The target is a CARD domain-containing protein from Amphimedon queenslandica.

Target sequence: MSLSDPVNINRSPPTAPFPPTQNSTFRGDIAHKAMTECTGMIKDYGIDNIHFLVDKLLEHKIISERKKKEITDGYTRQTAGERMDELLHIISSSIKMDGEVFGIFIDILREEGTRVTNALAGKLMEKYKE

Starting minibinder sequence: PSEAENEQIDRNFLNLIREVENDPGMSPGTKSMAVSFLRLVIKIRRRRYRAAREERERAARGEPPAQQQ

This is the structural model for those sequences.
């Protein structure tokens, strides 16, 4: 691994979506702060259900259809906002433990690919780079 | 990260899963989702660092014997 590119030092590193950014190391402390600062926006954007994440878990065979039903039934008395608050807390804690989780979460949002999940992914990256 | 650092990070995630499973204040739906998400994280992490190791090993085999580590 060689090094330094002397003339380009003054520039921010480019943020490419895939695959180079998938291999970038995100700093857990910075990513955790970005997630925390975006919590209100996540809820305001109406990302207040969890099926995009459930569908991703099913796609990766982390859960079965039976487990999906068990997860969904476990939310029976919570508002969508309350469910999202609890989940985001866990996701944020895991990001603080390892910033790669931030990249994984961004990847999930972009693979879902709705206008709203893409906007959230962009905002999270924006807050990370501040 | 080194193999030892990746192993420690994965142990930290397994400890977090245990903490989530044992949290009496967390709803069953959130527990299940959070544990499942953390298992996905571990799976993706392991796939990624296994692929990186295989890439290094292939490079070592395709070059003059074992000069880079």
């Amino acid at each position: 691994m060689s090094l330094s590119d002397p003339v380009n030092i003054n520039r921010s590193p480019p943020t490419a979506p895939f695959p180079p950014t998938q291999n970038s190391t995100f700093r857990g402390d910075i990513a955790h702060k970005a997630m925390t600062e975006c919590t209100g926006m996540i809820k305001d954007y109406g990302i207040d259900n969890i099926h995009f994440l459930v569908d991703k878990l099913l796609e990766h065979k982390i859960i079965s259809e039976r487990k999906k039903k068990e997860i969904t039934d476990g939310y029976t008395r919570q508002t969508a906002g309350e469910r999202m608050d609890e989940l985001l807390h866990i996701i944020s804690s895991s990001i603080k433990m390892d910033g790669e989780v931030f990249g994984i979460f961004i990847d999930i949002l972009r693979e879902e690919g709705t206008r709203v999940t893409n906007a959230l992914a962009g905002k999270l990256m924006e807050k990370y780079k501040e | 990260p080194s193999e030892a650092e990746n192993e420690q990070i994965d142990r930290n995630f397994l400890n977090l899963i245990r903490e989530v499973e044992n949290d009496p204040g967390m709803s069953p739906g959130t527990k299940s989702m959070a544990v499942s998400f953390l298992r996905l994280v571990i799976k993706i992490r392991r796939r990624r660092y296994r692929a990186a190791r295989e890439e290094r090993e292939r490079a070592a085999r395709g070059e003059p014997p074992a000069q880079q580590q």

All structures and binding outcomes here are computed predictions, not measurements.

Trial 1. The binder's Arg45 forms salt bridges with the target's Asp98 and Glu100. Would skipping the swap of arginine 45 to methionine mean missing a better binder?

Result: No, predicted binding declines sharply, and no reliable pose emerges. Methionine is neutral, so the likely cause is the lost charge pairing with this acidic patch.

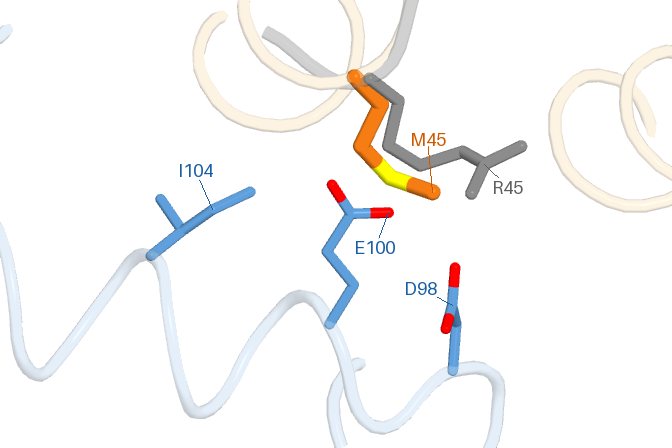
Arginine 45 to methionine, overlaid on the earlier pose, with the old side chain gray, the new one orange and target Asp98, Glu100 and Ile104 blue. Here and below, any dashes link polar atoms that lie close in one sampled model; a bond that most other predictions lack is treated as absent in the text.

Trial 2. The binder's Ile9 rests against target Asp98, while the backbone of its Gly29 hydrogen bonds to target Gly74 and Tyr75. With isoleucine 9 to histidine and glycine 29 to proline, does predicted binding drop?

Result: No, it climbs, and this becomes the best design so far. His9 hydrogen bonds to Asp98, and Pro29 lies against Gly74. A polar partner may suit the aspartate, and proline may steady the start of the second helix, but neither swap can be credited alone.

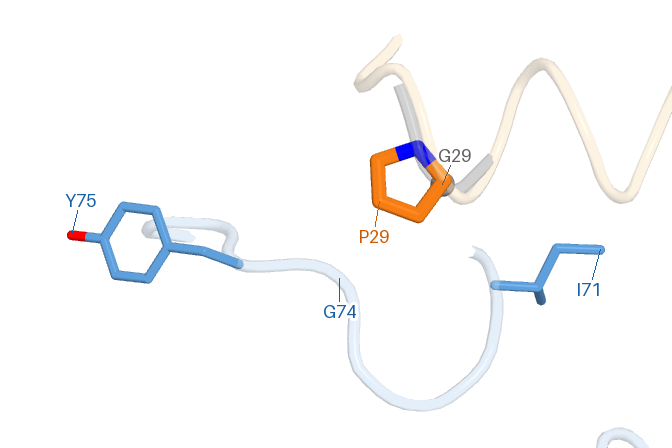
Glycine 29 to proline, beside target Ile71, Gly74 and Tyr75.

Trial 3. The binder's Asn12 touches target Met97, and its Leu38 grazes target Ile90 and Ser94. Are asparagine 12 to tyrosine and leucine 38 to aspartate together good or bad for predicted binding?

Result: Very bad. The binder cannot be placed with confidence, so no contacts explain the loss. A charge near the nonpolar Ile90 may be costly, or the tyrosine may crowd its surroundings.

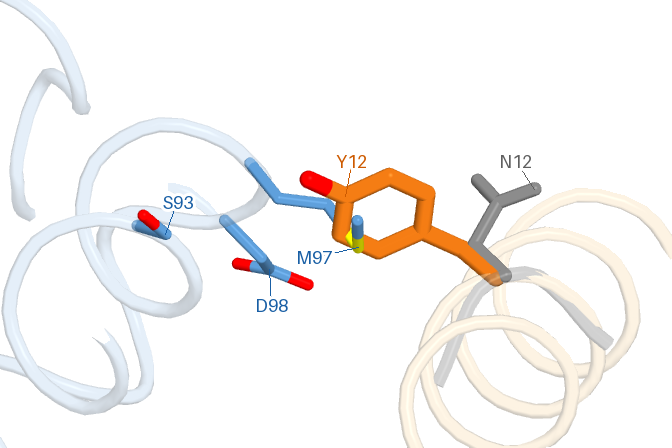
Asparagine 12 to tyrosine, overlaid on the earlier pose, near target Ser93, Met97 and Asp98.

Trial 4. The binder's Arg39 brushes target Ile62, while its Lys43 leans on Ile62 and hydrogen bonds to the backbone of target His60. What verdict would you give arginine 39 to proline with lysine 43 to leucine?

Result: Unfavourable; predicted binding falls steeply, leaving no dependable pose. Proline in the middle of the second helix probably disrupts it, and leucine cannot make the lysine's hydrogen bond.

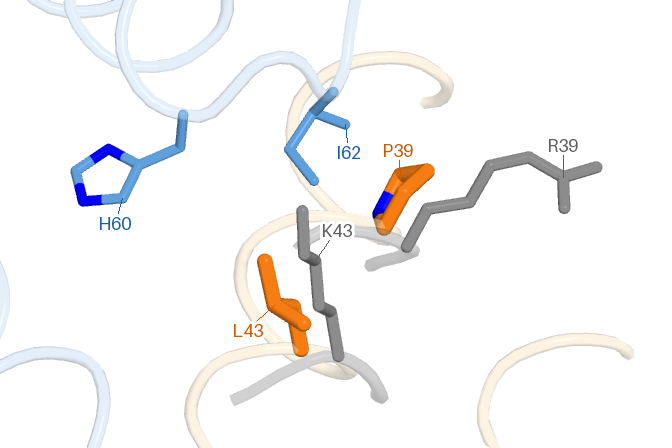
Lysine 43 to leucine and arginine 39 to proline, near target His60 and Ile62.

Trial 5. The binder's Leu40 nestles against target Leu57, His60 and Ile62, and its Val41 meets target Val101. Would passing over leucine 40 to glutamate with valine 41 to isoleucine mean missing a better binder?

Result: No, modelled binding is far weaker and the pose is uncertain. Burying glutamate's charge in a largely nonpolar patch seems the likelier problem, though the milder isoleucine swap may contribute.

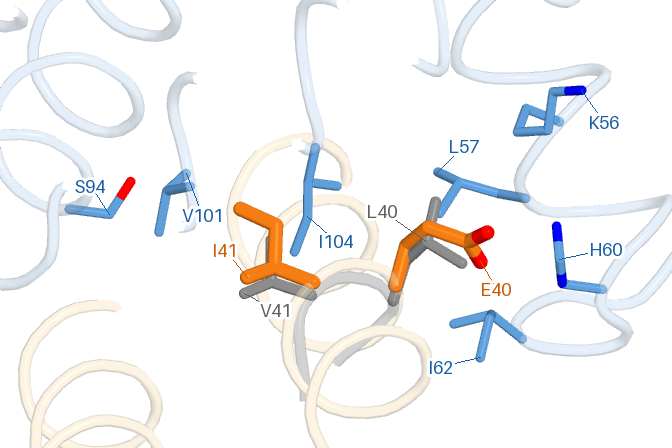
Leucine 40 to glutamate and valine 41 to isoleucine, overlaid on the earlier pose, near target Leu57, His60, Ile62 and Val101.

Trial 6. Ser27, in the loop between the binder's helices, hydrogen bonds to target Gln78, and binder Leu40 contacts target Leu57, His60 and Ile62. Judge serine 27 to alanine with leucine 40 to asparagine: does predicted binding drop?

Result: Yes, heavily, and no convincing complex forms. Alanine lacks the serine's hydroxyl, but the result also suggests that even an uncharged polar residue is a poor substitute for Leu40.

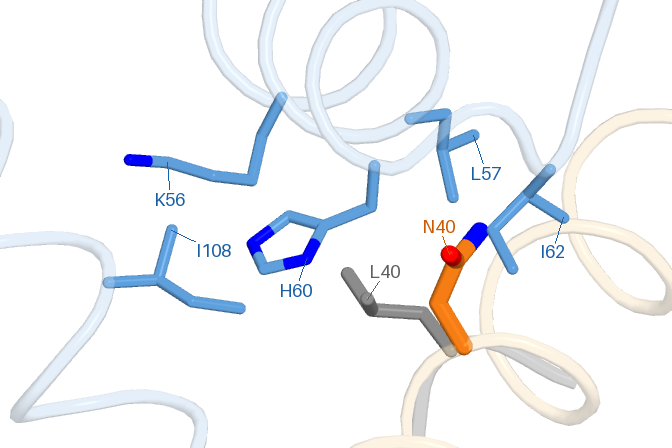
Leucine 40 to asparagine, overlaid on the earlier pose, near target Leu57, His60 and Ile62.

Trial 7. The binder's His9 hydrogen bonds to target Asp98, and its Val41 touches target Val101. Good or bad for predicted binding: histidine 9 to aspartate with valine 41 to isoleucine?

Result: Bad by a wide margin, with no trustworthy pose. Asp9 would plausibly repel Asp98. However, Ile41 is shared with trial 5, so crowding at that position could contribute to both losses.

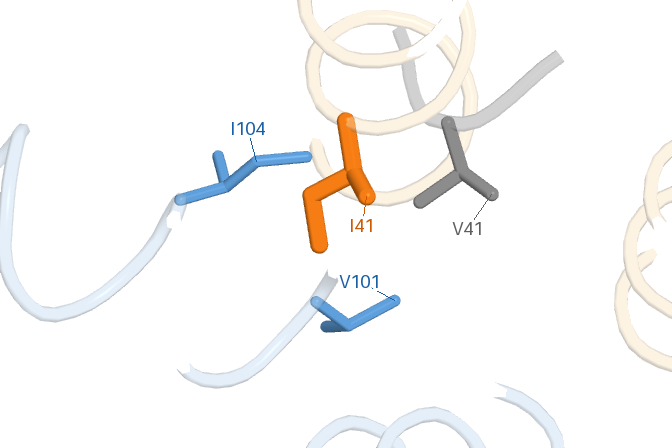
Valine 41 to isoleucine, beside target Val101 and Ile104.

Trial 8. Leu16, in the binder's first helix, lies against target Ser94 and Met97. What is your verdict on leucine 16 to phenylalanine?

Result: Favourable; predicted binding goes up, and the swap joins the best design so far. Phe16 keeps both contacts and also reaches target Ile90 and Ser93, so the larger ring probably covers this helix face more fully. Elsewhere, binder Phe37 gains target Phe105, while some contacts disappear, including the hydrogen bond from binder His9 to target Asp98.

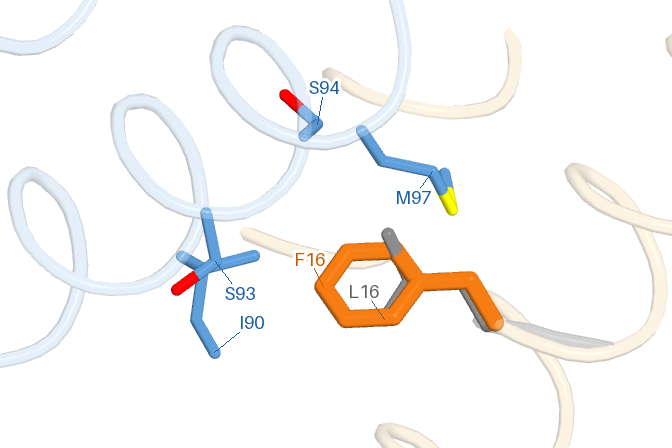
Leucine 16 to phenylalanine, with target Ile90, Ser93, Ser94 and Met97.

Trial 9. The binder's Asn6 has no lasting target contact, whereas its Met33 sits among target Ile50, Leu53, Val54, Ile71 and Leu87. Would leaving out asparagine 6 to phenylalanine with methionine 33 to leucine mean missing a better binder?

Result: Yes, the pair is predicted to bind better, and both swaps carry forward. Leu33 trades Val54 for target Tyr75, Phe6 finds no steady partner, and the bond from binder His9 to target Asp98 returns. The less flexible leucine may fill the pocket at a lower cost, although its effect is not isolated.

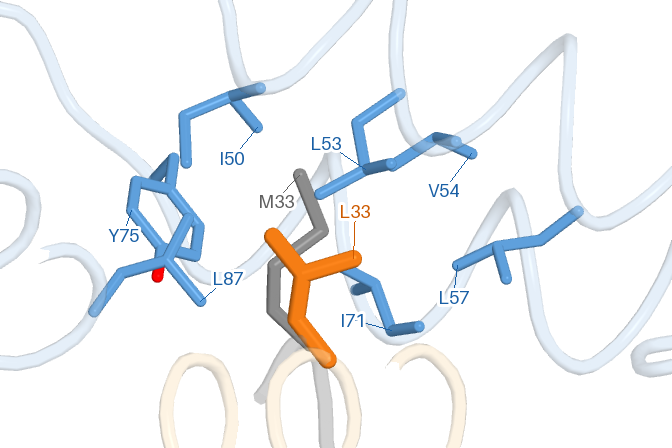
Methionine 33 to leucine, among target Ile50, Leu53, Val54, Ile71, Tyr75 and Leu87.

Trial 10. The binder's Leu33 now touches target Ile50, Leu53, Ile71, Tyr75 and Leu87. Does leucine 33 to asparagine lower predicted binding?

Result: Yes, drastically, and the binder has no reliable placement. Asparagine is close to leucine in shape, which points to polarity as the problem: its amide would give up water for a pocket with few hydrogen bonding partners.

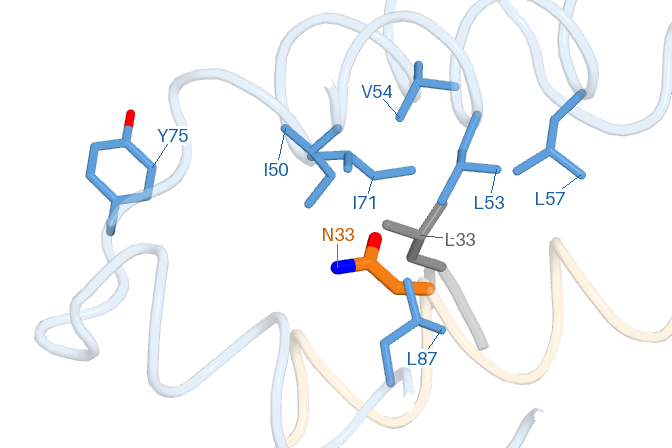
Leucine 33 to asparagine, among target Ile50, Leu53, Ile71, Tyr75 and Leu87.

Trial 11. The binder's Phe37 presses on target Leu53, Ile91 and Val101, and its Leu38 skims target Ile90 and Ser94. Is phenylalanine 37 to isoleucine with leucine 38 to glutamine good or bad for predicted binding?

Result: Very bad. The binder shifts, and Ile37 touches target Leu57 and Ile91 but loses Leu53 and Val101. Gln38 meets Ile90 and hydrogen bonds to Ser94. Losing the ring's reach may outweigh that new bond, though either swap could drive the shift.

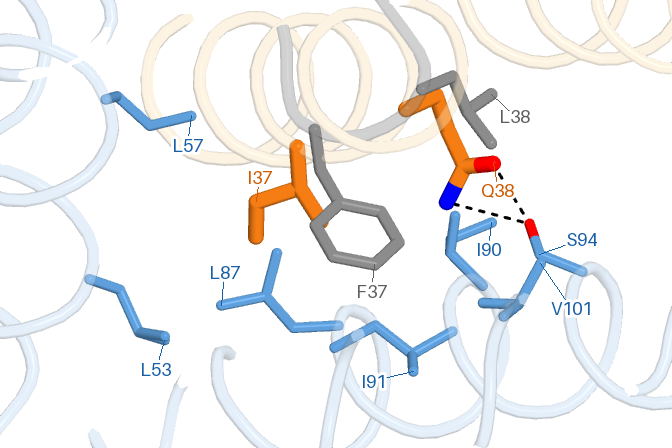
Phenylalanine 37 to isoleucine and leucine 38 to glutamine, near target Leu53, Leu57, Ile90, Ile91, Ser94 and Val101.

Trial 12. The binder's Pro29 contacts target Gly74, Tyr75 and Arg83, and its Arg47 touches target Pro17. How would you rate proline 29 to tyrosine with arginine 47 to lysine?

Result: Neutral; predicted binding is about level, and the best design so far stands. Tyr29 lies against target Ile50, Ile71 and Arg83, while Lys47 makes no stable contact. Both positions seem tolerant, unless a gain and a loss cancel.

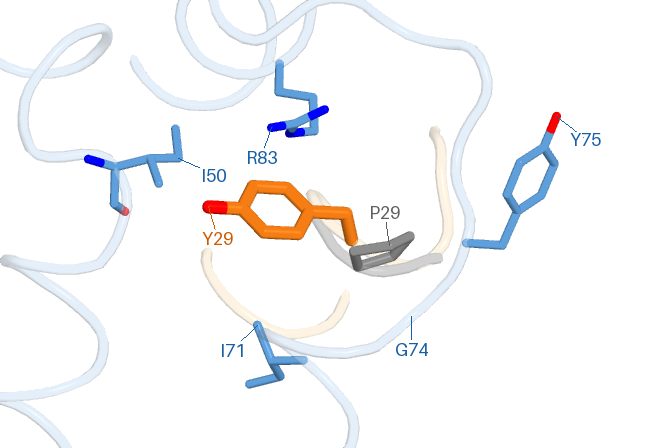
Proline 29 to tyrosine, with target Ile50, Ile71, Gly74, Tyr75 and Arg83.

Trial 13. The binder's Leu40 sits against target Leu57, His60 and Ile62, and Gln68 in its tail just reaches target Val7. Would discarding leucine 40 to histidine with glutamine 68 to arginine mean missing a better binder?

Result: No, computed binding declines greatly. His40 retains Leu57 and Ile62 but loses His60, and Arg68 has no regular partner. Since the tail contact is marginal to begin with, the more polar ring at position 40 is the likelier cause.

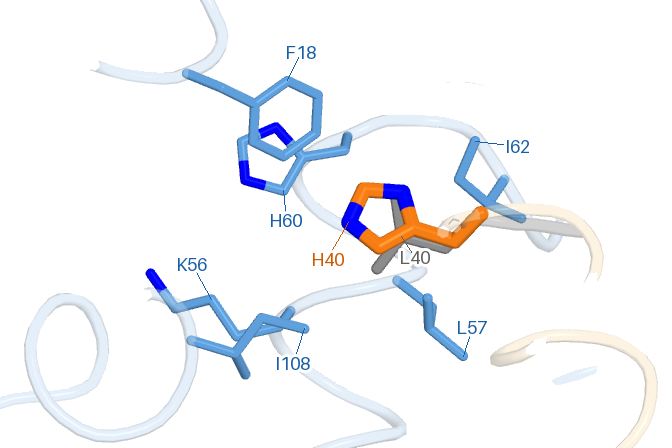
Leucine 40 to histidine, near target Leu57, His60 and Ile62.

Trial 14. The binder's Phe37 spans target Leu53, Ile91 and Val101. Judge phenylalanine 37 to histidine: does predicted binding drop?

Result: Yes, it drops. His37 holds only Ile91 of those partners. This lone swap suggests that a flat ring is not enough, and that the site favours phenylalanine's greater size and nonpolar surface.

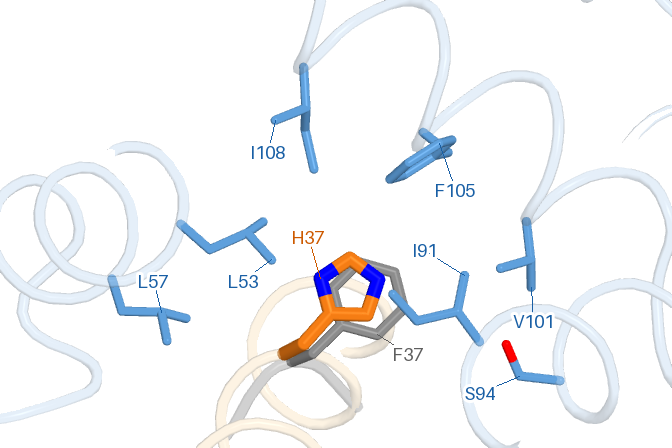
Phenylalanine 37 to histidine, near target Leu53, Ile91 and Val101.

Trial 15. The binder's Phe13 rests on target Asp98 and Val101, and its Leu33 on target Ile50, Leu53, Ile71, Tyr75 and Leu87. Good or bad for predicted binding: phenylalanine 13 to tyrosine with leucine 33 to methionine?

Result: Bad, and severely so. Tyr13 adds contact with target Met97 and a hydrogen bond to Asp98, but the pose moves and binder His9 loses its own bond to Asp98. Met33 gives up Leu53 and Tyr75 for target Val54. Methionine serves in earlier designs, so competition from the new hydroxyl may be part of the problem, though the effects cannot be separated.

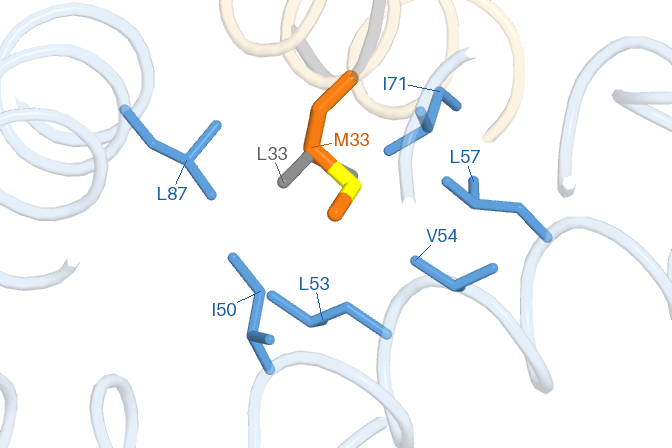
Leucine 33 to methionine, with the old binder overlaid on the new pose, among target Ile50, Leu53, Val54, Ile71 and Leu87.

Trial 16. In the binder's tail, Gln68 grazes target Val7, and Gln69 bonds to it backbone to backbone. What verdict fits glutamine 68 to phenylalanine with glutamine 69 to aspartate?

Result: Neutral; predicted binding is essentially flat, and neither swap is kept. Neither new residue holds a steady contact, which suggests that the tail's hydrogen bond contributes little.

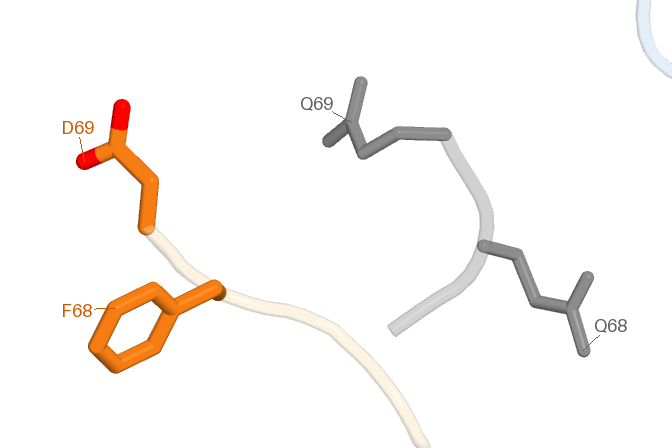
Glutamine 68 to phenylalanine and glutamine 69 to aspartate, with the old binder overlaid on the new pose and no target residue near enough to draw.

Trial 17. The binder's Ser36 touches target Leu57, and its Phe37 meets target Leu53, Ile91 and Val101. Would omitting serine 36 to valine with phenylalanine 37 to tyrosine mean missing a better binder?

Result: No, predicted binding declines. Val36 adds target Ile63, and Tyr37 exchanges Val101 for target Phe105. Binder His9 and Arg48 lose their links to target Asp98 and Glu100, respectively. Fitting a hydroxyl into a nonpolar site may disturb the interface, but the valine could share the blame.

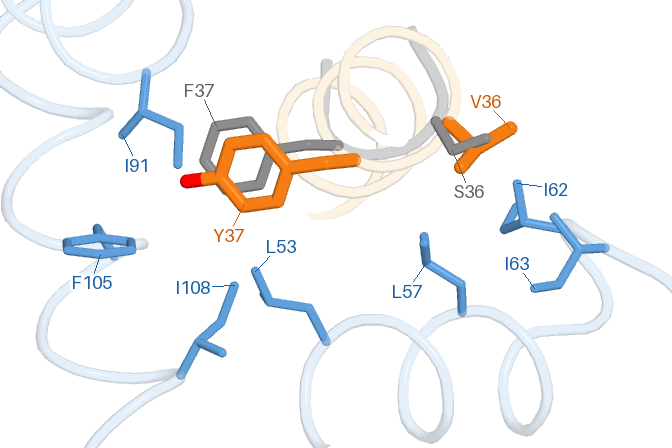
Phenylalanine 37 to tyrosine and serine 36 to valine, near target Leu53, Leu57, Ile63, Ile91 and Phe105.

Trial 18. The binder's Ser32 lies against target Ile71, and its Leu40 against target Leu57, His60 and Ile62. With serine 32 to aspartate and leucine 40 to glutamine, does predicted binding fall?

Result: Yes, a long way. The binder shifts, Gln40 keeps only Ile62, and Asp32 scarcely reaches target Lys67 and Ile71. Lost nonpolar packing at position 40 again fits the outcome, although the aspartate may add to the damage.

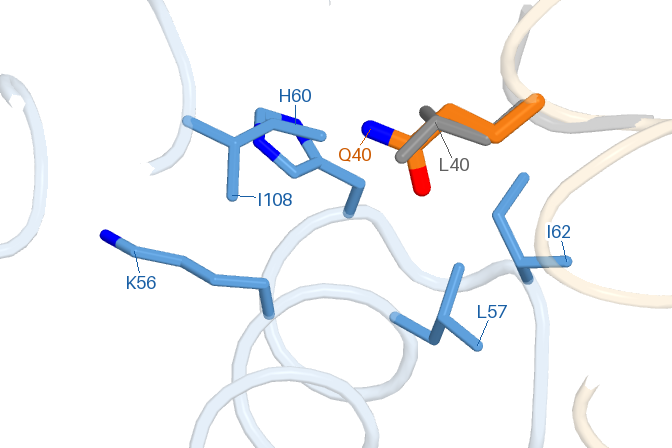
Leucine 40 to glutamine, near target Leu57, His60 and Ile62.

The best design overall comes from trial 9. It combines asparagine 6 to phenylalanine, isoleucine 9 to histidine, leucine 16 to phenylalanine, glycine 29 to proline and methionine 33 to leucine. It is predicted to bind far better than the starting design, with a confidently modelled interface.

Final sequence: PSEAEFEQHDRNFLNFIREVENDPGMSPPTKSLAVSFLRLVIKIRRRRYRAAREERERAARGEPPAQQQ

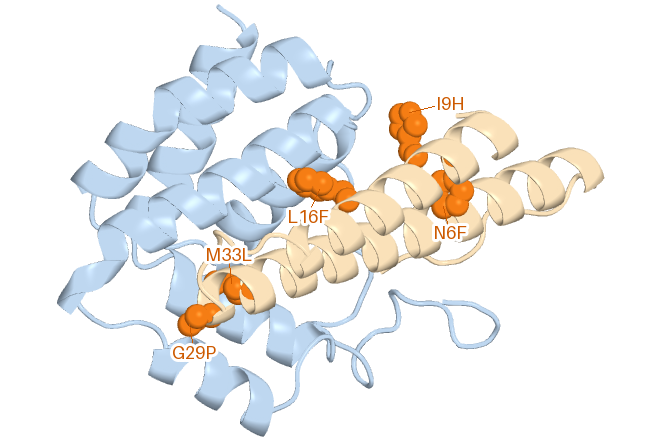
The whole final complex, with the target pale blue, the binder pale orange and side chains that differ from the start as orange spheres.

The predictions favour a binder whose second helix lays nonpolar side chains against the target's hydrophobic surface. Leu33 sits by target Ile50, Leu53, Ile71 and Leu87, Phe37 spans target Leu53, Ile91 and Val101, and Leu40 covers target Leu57, His60 and Ile62. Single swaps support the choices at positions 33 and 37, while the case for Leu40 rests on consistent losses in paired swaps. On the first helix, phenylalanine is preferred to leucine at position 16.

At the target's acidic patch, the predictions favour keeping binder Arg45 opposite Asp98 and Glu100. Binder Arg48 also forms salt bridges, though it is never varied. His9 and Pro29 in the binder help as a pair, and its positions 29, 47, 68 and 69 appear to allow some variety. The changes to avoid are polar side chains at binder positions 33, 37 and 40 and loss of the charge at 45. With less certainty, the same goes for aspartate at 9 or 38, tyrosine at 13, isoleucine at 37 and proline in the middle of the second helix.